# A nanobody on the helices of BarA

Our starting design is a nanobody that sits against a helical surface of the hybrid sensory histidine kinase BarA from Rosistilla. Every structure and binding effect we discuss is predicted by computation rather than measured.

Target sequence: MNEEHSLRFANALKRLSGDAELLTAMASIVSDDAPEIVTELETQLQAGDTTAIVAAAHKLKGMCSTFEEGHPVSLLEDVIHSARGGAVDEARITYSRCAPEIHELLQEIANLRDG

Starting nanobody: QVQLQESGGGLVQPGGSLRLSCAASGFDINNNVMNWVRQAPGEGREWVSSIRVFLNVTYYADSVKGRFTIARDNVKNTLYLLMDSLKSDDTAVYYCARSTQFAFPSINYIDSWGQGTQVTVSS

Numbering runs sequentially along each chain, not by an antibody scheme. The nanobody's CDR2 lies across target E42 and the stretch from R92 to H103, CDR3 sits near target P35 and H103, and CDR1 reaches target Q46. Each design mutates the best one so far, which we call the template.

## The CDR2 and CDR3 footprints

We begin with F102A+F104G. Nanobody F102 rests against target P35, V38 and H103, with a backbone hydrogen bond to T39, while F104 also leans on H103. Predicted affinity is essentially unchanged, and we keep the template. A102 touches target T39, G104 only grazes H103, and nanobody P105 loses Q107. Apparently these rings contribute little net benefit here.

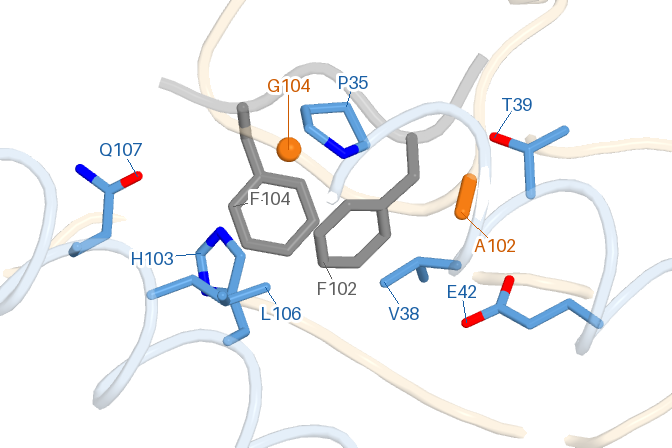
F102A+F104G near target P35, V38 and H103, with old side chains gray, new ones orange and target residues blue. Throughout, dashed lines are the polar contacts of just the one model drawn; a bond that most other predictions lack is treated as absent in the text.

Now consider L55I+Y59D. L55 nestles among target E42, L45, R92 and Y95; Y59 hydrogen-bonds to E42 and covers A99, P100 and H103. The pair is predicted to be severely damaging, and the model finds no reliable pose. A plausible cause is that aspartate removes a broad ring while bringing negative charge toward E42, though isoleucine's different branching may also matter.

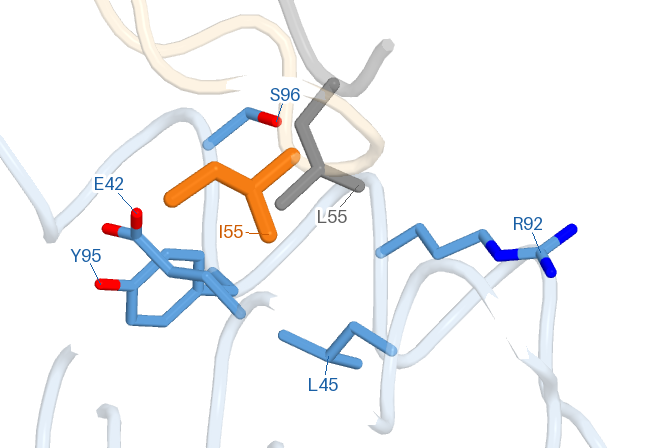
L55I, laid onto the template's pose, among target E42, L45, R92 and Y95.

T100I+F102L changes a threonine that brushes target T39 and the ring lying against P35, V38 and H103. This is predicted to be tolerated, without a gain, so the template stays. I100 makes no lasting contact, L102 keeps the backbone bond to T39, and nanobody F104 picks up target P35 and L106. That neighbor may compensate for the missing ring.

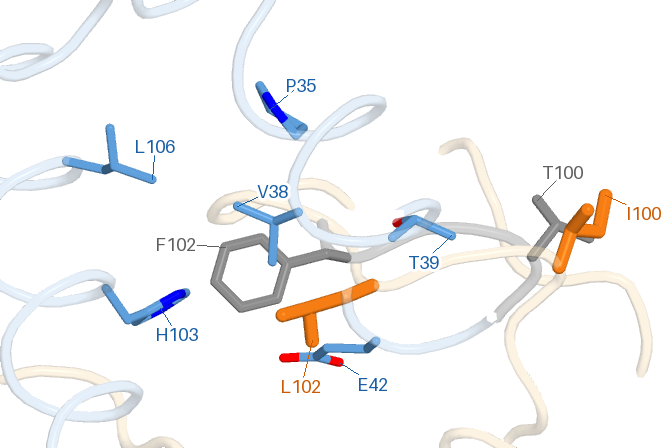
T100I+F102L beside target P35, T39, H103 and L106.

L55F+T100I pairs the same mutation near target T39 with a larger side chain amid E42, L45, R92 and Y95. Predicted affinity decreases, and no dependable pose emerges. Since T100I is tolerated in the previous design, we might suspect that phenylalanine crowds the leucine's site.

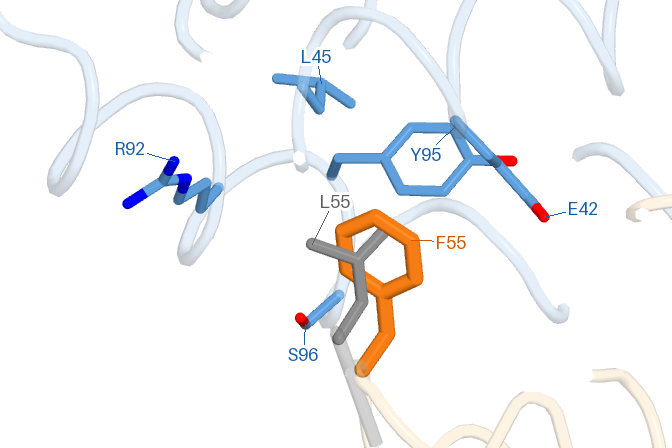
L55F among target E42, L45, R92 and Y95.

## Along the helix from P35 to Q46

In N31D+F102P, we replace the asparagine hydrogen-bonded to target Q46 and the phenylalanine whose backbone bonds to T39. The predicted effect is positive, and this becomes the template. D31 only skims Q46, and P102 skims T39 and E42; nanobody F104 gains target P35, while P105 loses Q107. These contacts hardly explain the gain. Proline may favor a useful loop shape, but we cannot separate the two mutations.

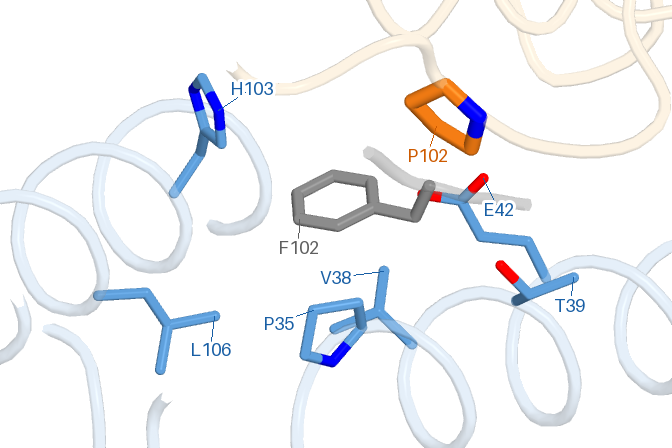
F102P near target P35, V38, T39 and E42.

Next comes T58I+Q101L. T58 lightly touches target P100, and Q101 now hydrogen-bonds to T39. By the model, binding is about as likely as before, so neither mutation is kept. I58 remains peripheral and L101 lies against T39, while nanobody L55 and V57 lose target Y95 and A99, respectively. The hydrogen bond seems replaceable by nonpolar contact.

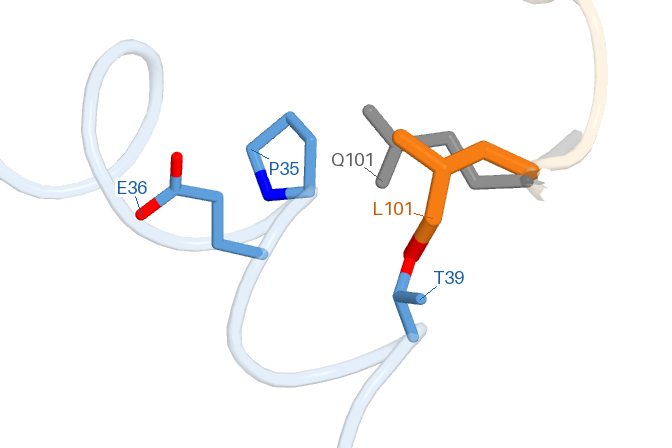
Q101L beside target P35, E36 and T39.

D31N+R52S restores asparagine near target Q46 and replaces the arginine that forms a salt bridge with E42. Predicted affinity decreases sharply, leaving no trustworthy pose. The starting design docks with N31, so the lost charge pair is the likelier cause.

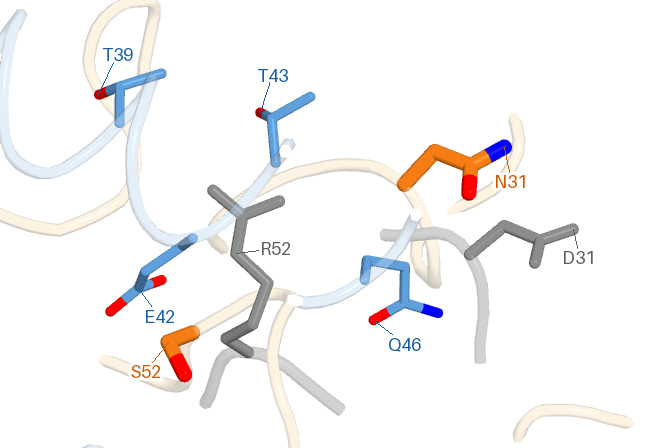
D31N+R52S beside target T39, E42, T43 and Q46.

What about F54Q alone? This ring lies against target Q46 and R92. The mutation is predicted to diminish binding greatly, and the model cannot place the nanobody with confidence. A flat aromatic face probably supports those long target side chains in a way that flexible, polar glutamine cannot.

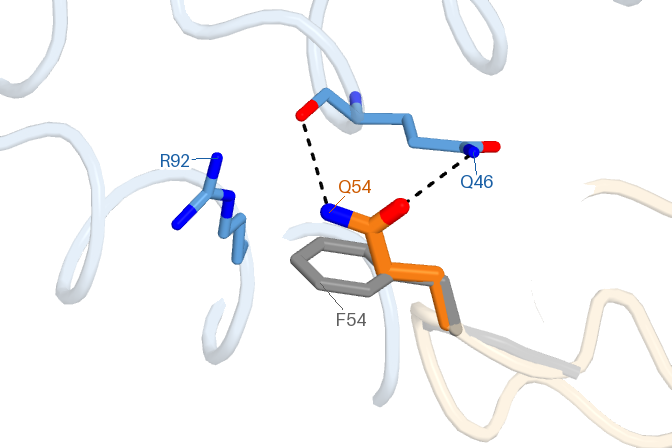
F54Q with target Q46 and R92.

## Between P35 and H103, and the neighboring CDR2 patch

F104Y+P105W alters a ring touching target P35 and H103, and a proline with no persistent contact. Predicted affinity increases, and we carry both mutations forward. Y104 stays on H103, W105 spreads over target A34, P35, V38 and L106, and nanobody Q101 gains P35. Tryptophan plausibly helps by covering nonpolar surface on both helices, although tyrosine may share the credit.

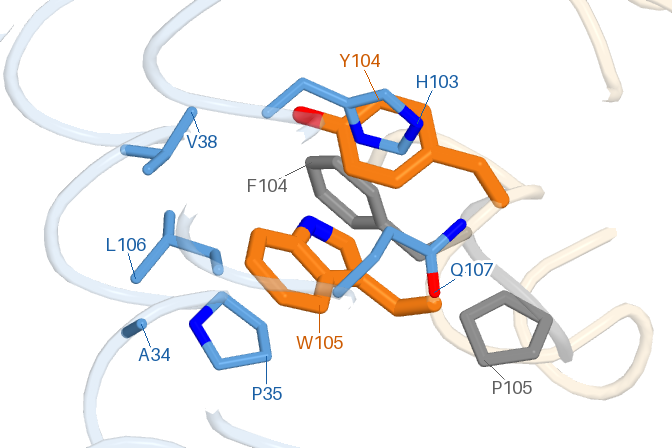
F104Y+P105W among target A34, P35, V38, H103 and L106.

With N30T+Y104H, we change a residue at the edge of target Q46 and the tyrosine resting on H103. The predicted effect is negative. Yet H104 keeps that contact and adds a hydrogen bond to H103, which nanobody Y59 and W105 also engage in new ways; T30 still just reaches Q46. The contacts do not explain the loss, and they remind us that extra hydrogen bonds need not improve a design.

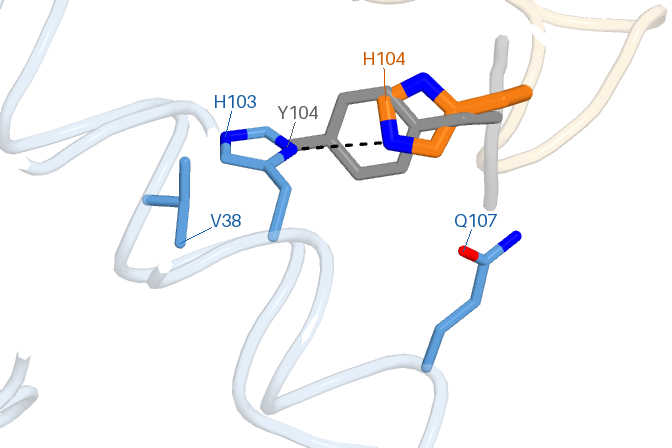
Y104H near target V38, H103 and Q107.

Take R52G+Q101D. R52 pairs with target E42, while Q101 contacts P35 and T39. This design is far less likely to bind, by the model, and has no convincing pose. Removing the salt bridge and adding a carboxylate near an acidic helix could both contribute.

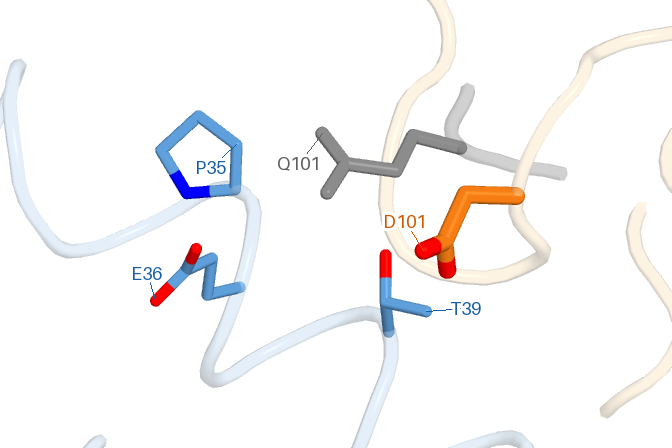
Q101D, laid onto the template's pose, near target P35, E36 and T39.

V57M+Y104T lengthens a side chain seated on target Y95, S96 and A99, and shortens the one on H103. The predicted effect is strongly negative. With no reliable pose, we can only suggest that methionine crowds its site, that threonine covers too little of H103, or both.

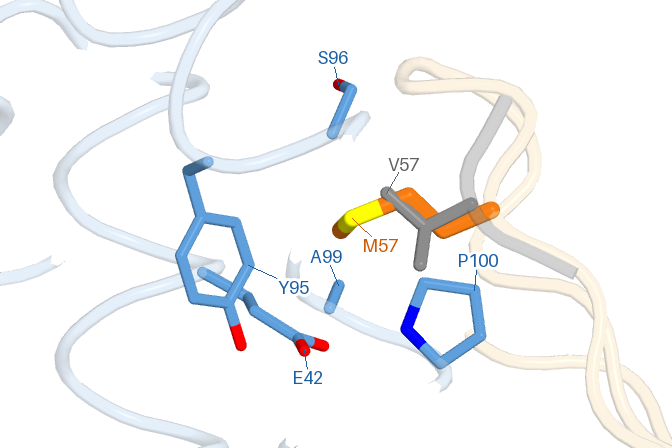
V57M beside target Y95, S96, A99 and P100.

N30L+Y104R returns to the asparagine grazing target Q46 and the ring against H103. Together they are predicted to diminish binding. L30 remains marginal and R104 only brushes H103 and Q107, although nanobody Y59 and W105 gain contacts with H103. Arginine may fit this surface less snugly than tyrosine, but position 30 changes too, so the cause is uncertain.

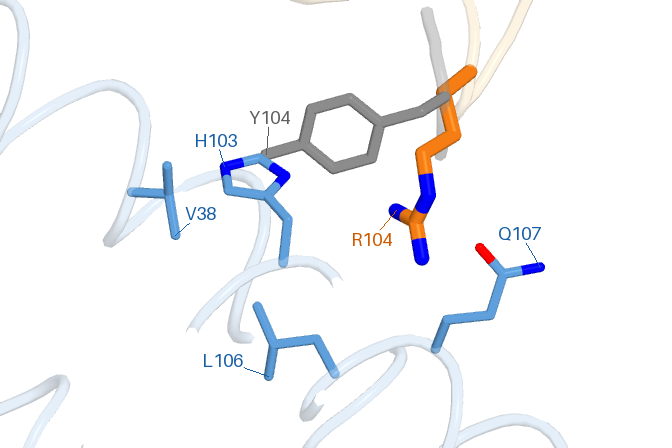
Y104R near target V38, H103, L106 and Q107.

## The CDR3 backbone

A103G removes a methyl group from a residue with no stable target contact. This is predicted to boost binding, and it joins the template. G103 itself scarcely meets target H103, but nanobody Y104 gains a backbone hydrogen bond to that histidine and W105 settles against it. Meanwhile, V57 loses target A99 and Q101 loses T39. Glycine's flexibility may let its neighbors seat better.

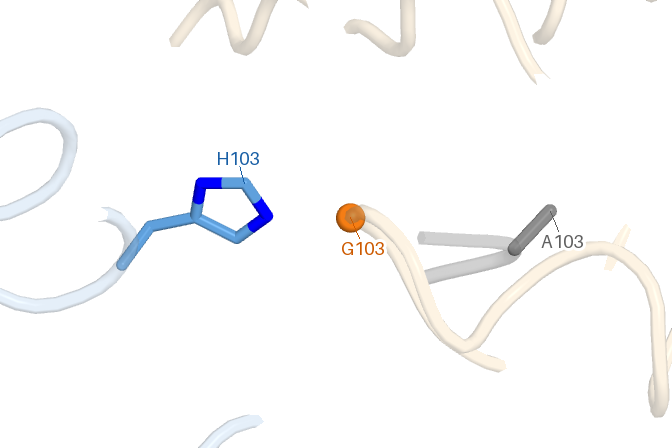
A103G beside target H103, with the previous nanobody laid onto the new pose.

Q101N shortens the side chain touching target P35 by one methylene. Here predicted affinity decreases. N101 moves to T39 and nanobody P102 meets target E36 and T39, while Y104 gives up H103 and Q107 for a hydrogen bond to E42. A small mutation seems to rearrange the loop at the tyrosine's expense.

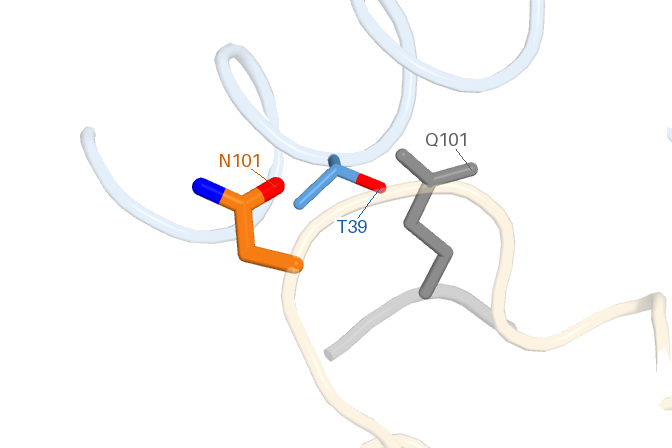
Q101N beside target T39, with the template laid onto the new pose.

## Around E42

R52N+Y59A changes both polar partners of target E42, including the ring that covers A99, P100 and H103. The combination is predicted to be highly damaging, with no credible pose. Probably neither shorter side chain can replace those interactions, though their separate costs are unknown.

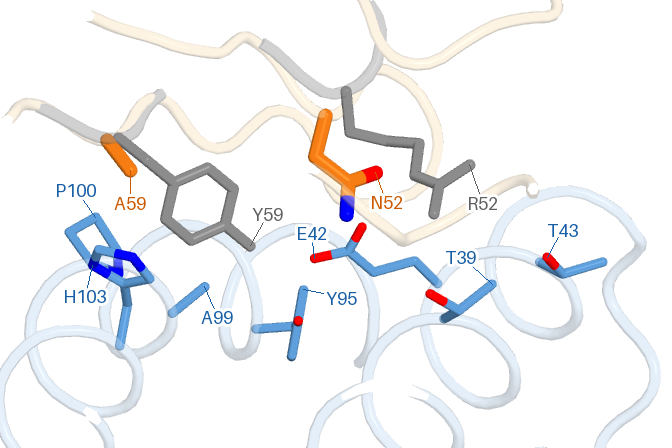
R52N+Y59A, laid onto the template's pose, near target E42, A99, P100 and H103.

## The whole interface

The best design overall carries N31D+F102P+A103G+F104Y+P105W. By the model, it is far more likely to bind than the start, and its interface is predicted with moderate confidence.

Final nanobody: QVQLQESGGGLVQPGGSLRLSCAASGFDINDNVMNWVRQAPGEGREWVSSIRVFLNVTYYADSVKGRFTIARDNVKNTLYLLMDSLKSDDTAVYYCARSTQPGYWSINYIDSWGQGTQVTVSS

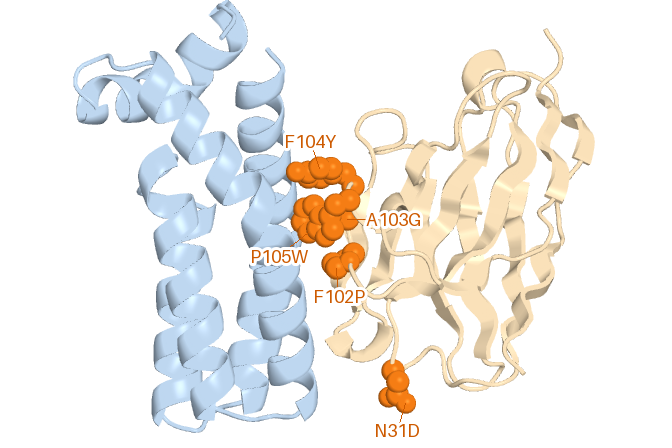
The final complex, with the target pale blue, the nanobody pale orange and side chains that differ from the start as orange spheres.

So what does this target want? In CDR2, the predictions favor a positive R52 and a hydrogen-bonding aromatic Y59 around target E42, a ring at 54 against Q46 and R92, and modest aliphatic side chains at 55 and 57 near Y95. In the framework, W47 touches target H103 and K65 pairs with E104, though neither is tested by mutation.

In CDR3, they favor proline at 102 and glycine at 103, followed by tyrosine on target H103 and tryptophan across the nonpolar patch of P35, V38 and L106. Several of these preferences rest on paired mutations. The predictions argue against removing R52, making 54 polar, enlarging 55 or 57, shortening Q101 to asparagine, or exchanging Y104 for histidine, arginine or threonine.